Editing an antibody against a Thoeris anti-defense 2-like protein

The target is a bacterial Thoeris anti-defense 2-like domain-containing protein: MTFEEILPEIKQGKKAIRQGWGGSELYIFEVQQPVEAGEAVTPYFLIRTKETPALSMFQPTVCDILADDWRLVD

The starting antibody Fv, numbered sequentially along each chain: VH: QVQLQQSGPEDVKPGASVKISCKASGYSLTDSDDSWNWVKQSPGKGLEWLAHIFDGIPTFYNPSLKSRATLTVDKSSSTVYLELRSLTSEDSSVYYCARESKLDDIYVMDYWGQGTTVTVSS VL: DIVMTQTPSSLPVSLGDQASISCRSSQSLRSRRGFIYLEWYLQKPGQSPKLLIYKASNRASGVPDRFSGSGSGTDFTLKISRVEAEDLGIYYCFQDLKRPFTFGAGTKLELK

Structure prediction before any mutation:
Amino acid sequence: MTFEEILPEIKQGKKAIRQGWGGSELYIFEVQQPVEAGEAVTPYFLIRTKETPALSMFQPTVCDILADDWRLVD
Amino acid sequence: QVQLQQSGPEDVKPGASVKISCKASGYSLTDSDDSWNWVKQSPGKGLEWLAHIFDGIPTFYNPSLKSRATLTVDKSSSTVYLELRSLTSEDSSVYYCARESKLDDIYVMDYWGQGTTVTVSS
Amino acid sequence: DIVMTQTPSSLPVSLGDQASISCRSSQSLRSRRGFIYLEWYLQKPGQSPKLLIYKASNRASGVPDRFSGSGSGTDFTLKISRVEAEDLGIYYCFQDLKRPFTFGAGTKLELK
Repeated sequence: MTFEEILPEIKQGKKAIRQGWGGSELYIFEVQQPVEAGEAVTPYFLIRTKETPALSMFQPTVCDILADDWRLVD
Repeated sequence: QVQLQQSGPEDVKPGASVKISCKASGYSLTDSDDSWNWVKQSPGKGLEWLAHIFDGIPTFYNPSLKSRATLTVDKSSSTVYLELRSLTSEDSSVYYCARESKLDDIYVMDYWGQGTTVTVSS
Repeated sequence: DIVMTQTPSSLPVSLGDQASISCRSSQSLRSRRGFIYLEWYLQKPGQSPKLLIYKASNRASGVPDRFSGSGSGTDFTLKISRVEAEDLGIYYCFQDLKRPFTFGAGTKLELK
């Protein structure tokens, strides 16, 4: 799937991975309706990796956005 | 210590299927880190990575398998299976299972089975 | 696919020699966080591969300090300061940054 095709699925709460990822990147997901100190925060993406710490902010590169190897995670 | 024990050798004819098992035992493994790899070694040739399964992630197969392989995991017995279908003489090889361990801050293939020899002869 | 080019294919040595094995990747093996996904494996005759080096330069548990790895981009080197009989076998470099994961073709370290 392209990123354009998988983005609606991610926004519905599904996890996504690039097929070429393996050693470091496992999947991304959206934090929907985040809250900090009682205030609403805009949604953002996290990436889970095999590295420590496991979770960090995901900011897609141009290569990620133009990729066609996106898959849903069960 | 984690130990990987593979099923015994297989001698089959072209067009057949085989199912190789690999069982982990010893040190306790966590379900969230259940990662398995399969690696092929043809006679007189090098190593070729075949497939990776990680819990909660879609299984990835090397395209060289041409959709002839299936990995399955039995979590209750810590056993992974590799099924190879429509075998040819080019599939005659030693097949290794391997598991990752966490070394410092990344996961790396560290635990290897003893290998399973598959011989496809007409 | 990331191509791993390993040289030489055969390395004849005498015991006590220094040995150097080269591995070059067609793409950087550095992750988004800067970790290097390059491993070295030794396969002794009749045995399974055994992890020697991870992250290009870190020795696995129980690996003698005569083994050292270096490299950070696309060019990697494994060195053995003094070859012992137990070091003979086939050495493989391996990348597990991007699927399909790929091995080098191997370097056979053998007696002259």

Every structure and outcome here comes from prediction, with no affinity measured.

What happens with VH P58V and VL Y37R? The proline, in CDR-H2, rests against target R71, while the CDR-L1 tyrosine packs on target S24 and E51 and hydrogen-bonds to E51. Predicted binding is essentially unchanged, so the starting design remains the incumbent. The valine meets target Y27 and V73, and the arginine forms a salt bridge with E51 but sits near positively charged K50. Gains and losses may cancel.

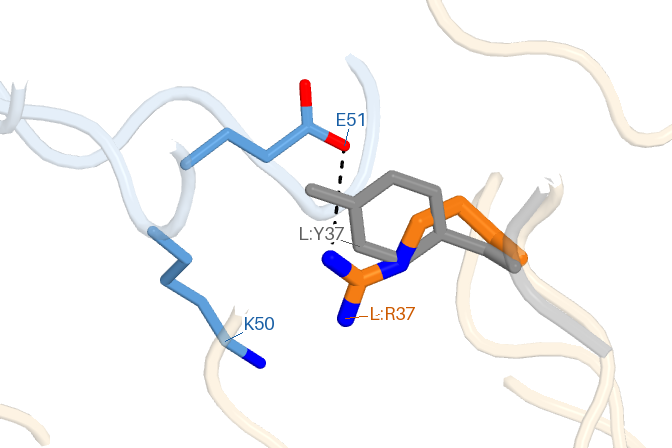
VL Y37R near target K50 and E51, with the old binder laid onto the new pose, the old side chain gray, the new one orange and target residues blue. Here and below, any dashes link polar atoms that lie close in one sampled model; only those that persist from model to model count as bonds in the text.

How do VH I106S and VL F35I fare? The CDR-H3 isoleucine grazes target K50 and E51, and the CDR-L1 phenylalanine packs on E51. The pair reduces predicted binding. No reliable pose emerges, though smaller side chains could leave this target loop less well covered.

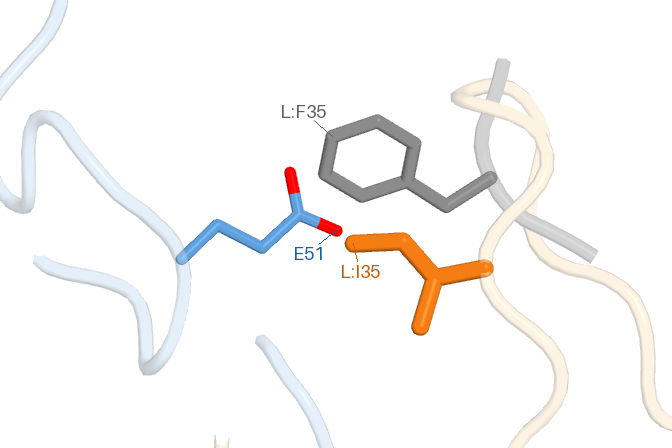
VL F35I beside target E51.

What about VL R32M and R33Y, in CDR-L1? R32 forms a salt bridge with target D64, close to the like-charged R18. R33 pairs with target E51 and hydrogen-bonds to S56 and the P53 backbone. Predicted binding is reduced. The complex cannot be placed with confidence, and removing positive charges that face acidic residues is a plausible cause.

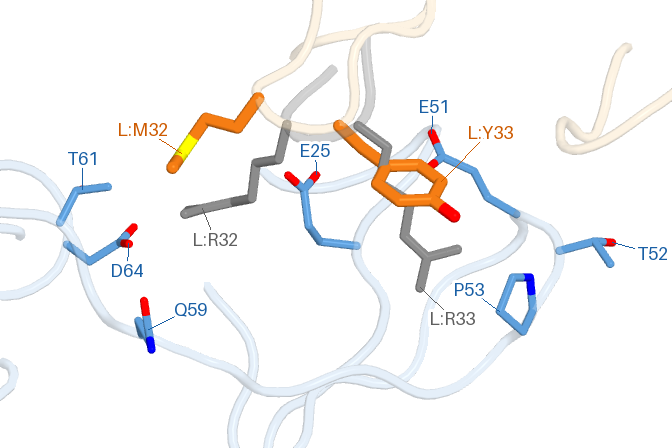
VL R32M and R33Y laid onto the earlier pose, near target E25, E51, P53 and D64.

What comes of VH I106Y with VL L97N? Both old residues are on the fringe, I106 by target K50 and E51, and L97, in CDR-L3, by target G22 to S24. Again, predicted binding is reduced. The variant has no dependable pose, and such faint original contacts do not explain why.

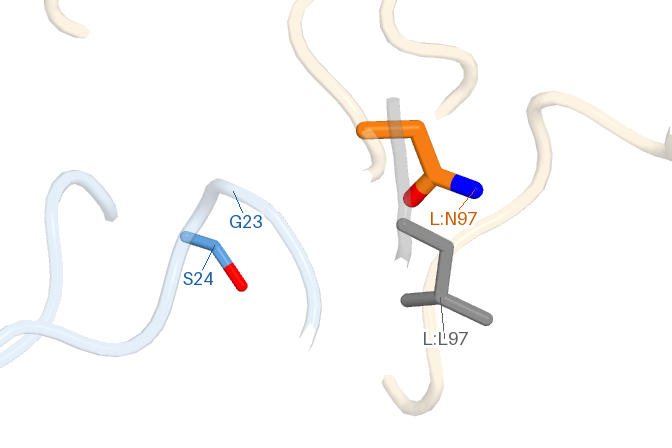
VL L97N beside target G23 and S24.

What does VH D105G do alone? This CDR-H3 aspartate packs on target T52, and their backbones share a hydrogen bond. The edit reduces predicted binding and leaves the pose uncertain. Glycine can still make backbone bonds, so the cost may lie in lost packing or a more flexible loop.

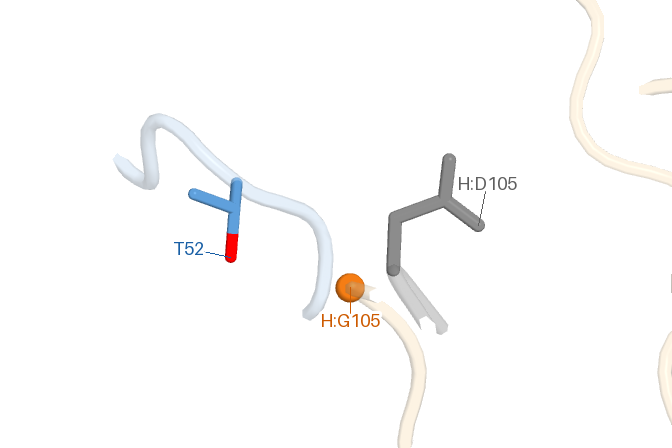
VH D105G beside target T52.

And VH Y107E with VL R32F? The CDR-H3 tyrosine lies against target K50, and the arginine pairs with target D64. Predicted binding is reduced here too, with no trustworthy pose. Glutamate could in principle attract K50, but the variant gives up both an aromatic surface and the charge facing D64, and either might matter.

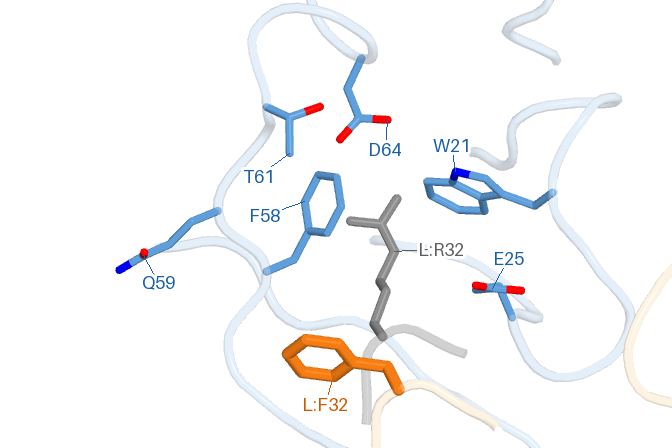
VL R32F near target W21, E25, F58 and D64.

What if VL Y37R comes with VL R99S? Y37 contacts target S24 and E51, while R99, in CDR-L3, packs on target G22 and hydrogen-bonds to the W21 backbone. Predicted binding is greatly improved, and this variant becomes the incumbent. R37 forms a salt bridge with E51 as VL R33 loses its own, and S99 makes a backbone-to-backbone bond with target G20. VH H52 also gains packing on target K50, and VH F60 on I17 and G22. A small serine may let the glycine-rich target loop settle closer, though neither edit is tested alone.

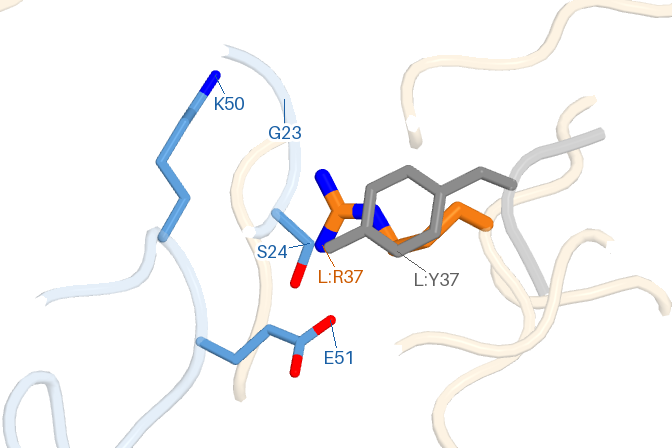
VL Y37R among target G23, S24, K50 and E51.

Where do VH I57A and VL F35Y lead? In the incumbent, the CDR-H2 isoleucine packs on target L26 and Y27, and the phenylalanine on target E51. Predicted binding is improved, and both edits carry forward. Alanine keeps the L26 contact, while tyrosine keeps the E51 packing and adds a hydrogen bond to the target T52 backbone. Adding a hydroxyl without sacrificing the ring seems to suit this polar loop, but the alanine may contribute too.

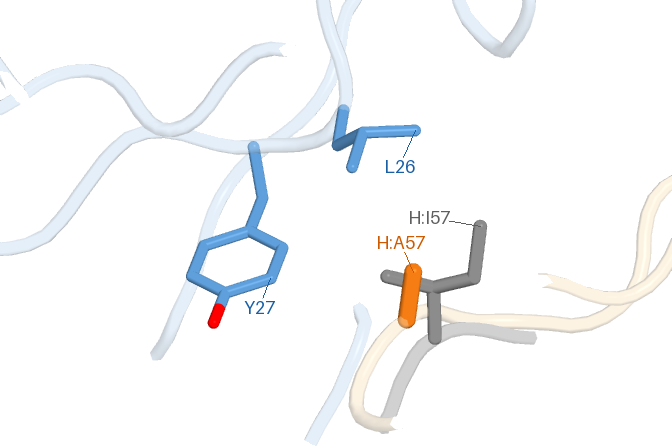
VH I57A beside target L26 and Y27.

What is the effect of VL S31K and F101S? The CDR-L1 serine hydrogen-bonds to target E51, and the CDR-L3 phenylalanine covers target G22 and G23. Predicted binding is sharply reduced, and no convincing pose is found. Lysine may be too long for the site despite its complementary charge, or the glycines may need a flat ring against their exposed backbone.

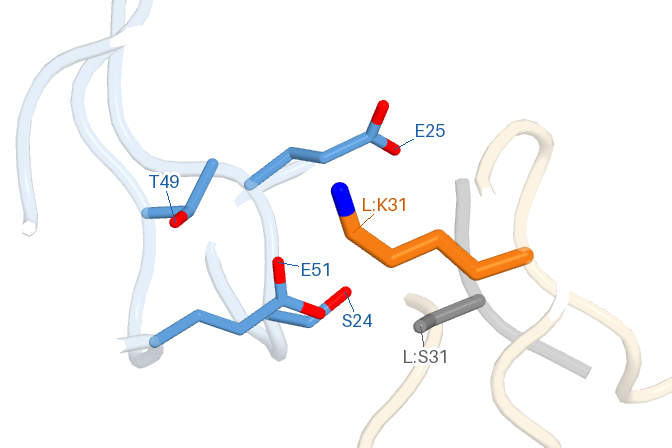
VL S31K near target S24, E25, T49 and E51.

How about VH F54Y with VL S31G? F54, in CDR-H2, packs on target L26, R48 and K50, and S31 supplies its hydrogen bond to target E51. Together they reduce predicted binding by a wide margin. The tyrosine keeps L26 and hydrogen-bonds to R48 but no longer packs on K50, while glycine makes no lasting contact. The new bond apparently cannot make up for what is lost.

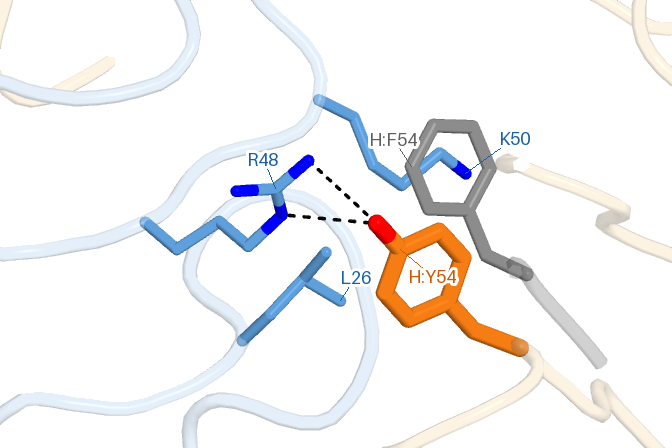
VH F54Y beside target L26, R48 and K50.

What do VH P58T and I106W bring? The proline now rests on target V73, and the isoleucine on target E51. Predicted binding is about unchanged, and the incumbent stays. Threonine only brushes target I17, L26, Y27 and V73, although neighboring VH T59 gains a backbone hydrogen bond to target R71. Tryptophan packs on E51 as isoleucine did, so its bulk seems to add little.

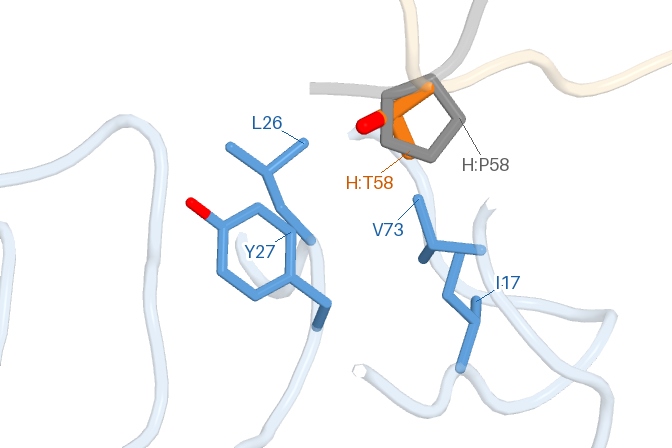
VH P58T near target I17, L26, Y27 and V73.

What follows from VH I106V and VL S99R? I106 packs on target E51, and S99 sits against target G20, bonded backbone to backbone. Predicted binding is heavily reduced, with the pose left unresolved. Restoring arginine may crowd the glycine-rich loop, though shortening the isoleucine could share the blame.

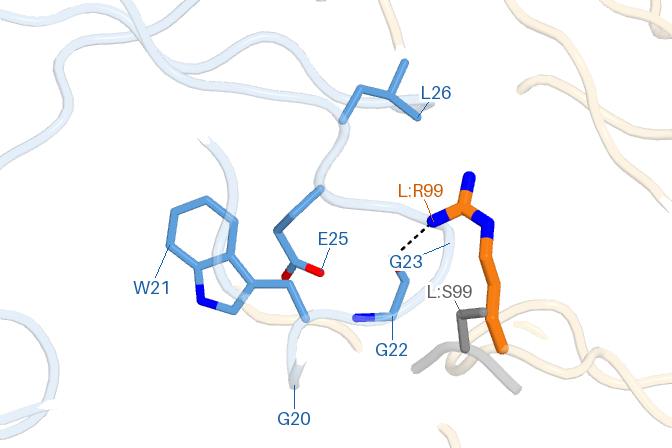
VL S99R beside target G20, W21, G22 and G23.

What does VH P58V do by itself? The incumbent's proline packs on target V73. This edit improves predicted binding, giving a new incumbent. Valine contacts both Y27 and V73, and VH T59 gains the backbone bond to target R71. Since that bond also appeared with threonine, valine's nonpolar packing is the likelier advantage. The same edit brought no net gain alongside VL Y37R in the starting design, so its value seems to depend on context.

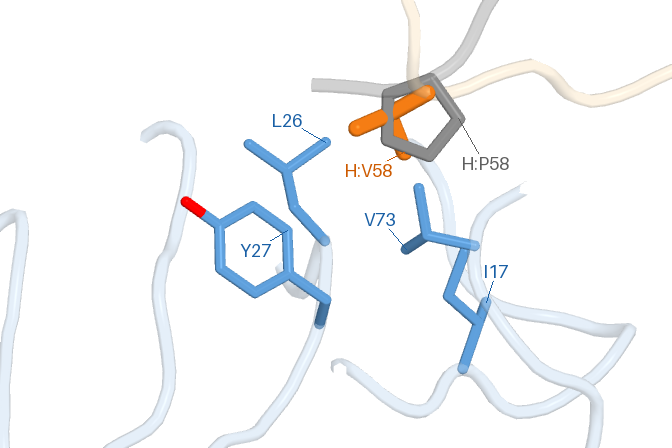
VH P58V near target I17, L26, Y27 and V73.

How does the design respond to VH T59E and VL S99L? The CDR-H2 threonine bonds through its backbone to target R71, and the serine is paired with target G20. The result is greatly reduced predicted binding. Leucine keeps the G20 bond and adds packing on W21 and G22, but glutamate loses the R71 bond and lands near acidic target D74. Repulsion is a likely culprit, although leucine's bulk cannot be ruled out.

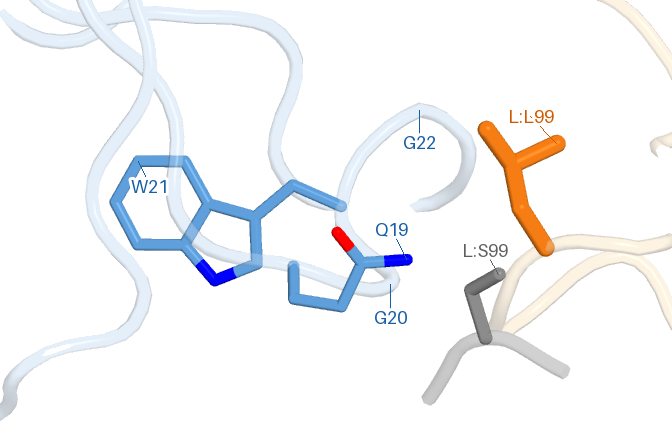
VL S99L beside target Q19, G20, W21 and G22.

What happens with VH F54L and F60I, both in CDR-H2? F54 packs on target L26 and K50, and F60 on target I17, W21 and G22. Predicted binding is much reduced. Leucine touches target R48 instead, isoleucine retains only G22, and the VH T59 bond to target R71 disappears. Smaller aliphatic side chains apparently cannot span the same surface as the rings.

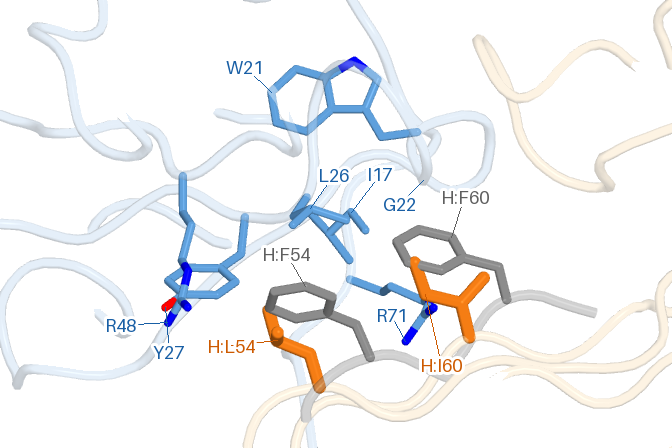
VH F54L and F60I near target I17, W21, G22, L26 and R48.

And what of VH F60T with VL Y35T? F60 covers target I17, W21 and G22, while Y35 packs on target E51 and bonds to the T52 backbone. These edits leave predicted binding steeply reduced. T60 merely skims target W21, G22 and R71, and T35 scarcely reaches E51. Threonine is probably too short at one or both sites.

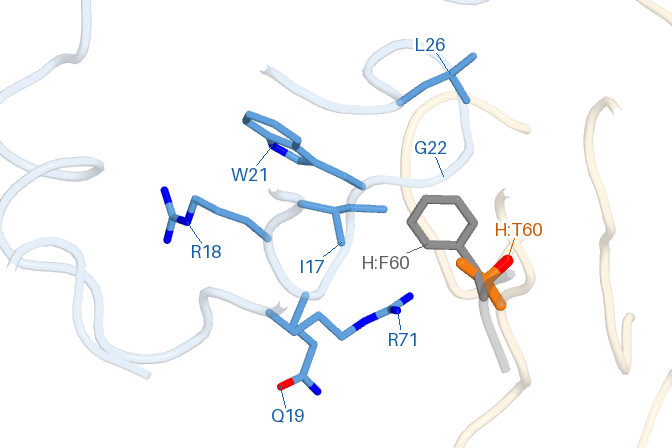
VH F60T near target I17, W21, G22 and R71.

The best design overall carries VH I57A and P58V with VL F35Y, Y37R and R99S. Its modelled interface is confident, and its predicted binding is greatly improved over the start: VH: QVQLQQSGPEDVKPGASVKISCKASGYSLTDSDDSWNWVKQSPGKGLEWLAHIFDGAVTFYNPSLKSRATLTVDKSSSTVYLELRSLTSEDSSVYYCARESKLDDIYVMDYWGQGTTVTVSS VL: DIVMTQTPSSLPVSLGDQASISCRSSQSLRSRRGYIRLEWYLQKPGQSPKLLIYKASNRASGVPDRFSGSGSGTDFTLKISRVEAEDLGIYYCFQDLKSPFTFGAGTKLELK

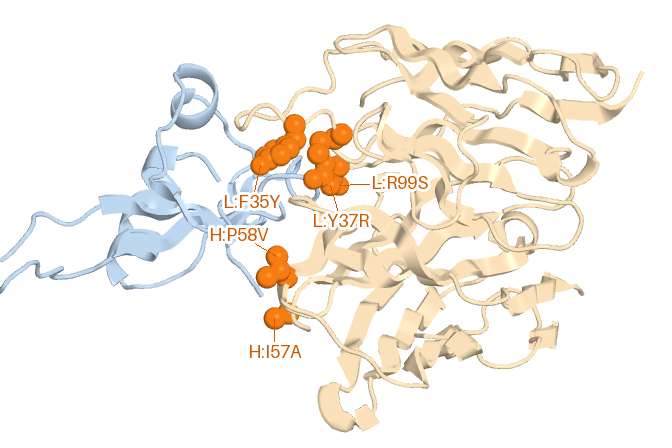
The whole final complex, with the target pale blue, the binder pale orange and side chains that differ from the start as orange spheres.

For this target, the predictions favor a binder that surrounds the K50–T52 loop. Target K50 takes a salt bridge from VH E100 and packing from VH H52, F54 and Y107. Target E51 takes a positive charge from VL R37, a hydrogen bond from VL S31 and packing from VL Y35 and VH I106. Target T52 bonds with VH D105 and VL Y35. Nearby, VL R32 and R33 supply positive charge for target E25, with R32 also reaching D64.

Along target G20–G23, the favored arrangement is a small serine at VL 99 with aromatic rings at VH 60 and VL 101. Target L26, Y27 and V73 suit nonpolar partners, with phenylalanine at VH 54 and valine at VH 58.

The predictions argue against shrinking the interface aromatics, removing the CDR-L1 arginines, replacing VL S31, enlarging VL S99, placing an acid near target D74 or putting glycine at VH 105. Only the glycine is tested alone, so the other warnings rest on paired edits.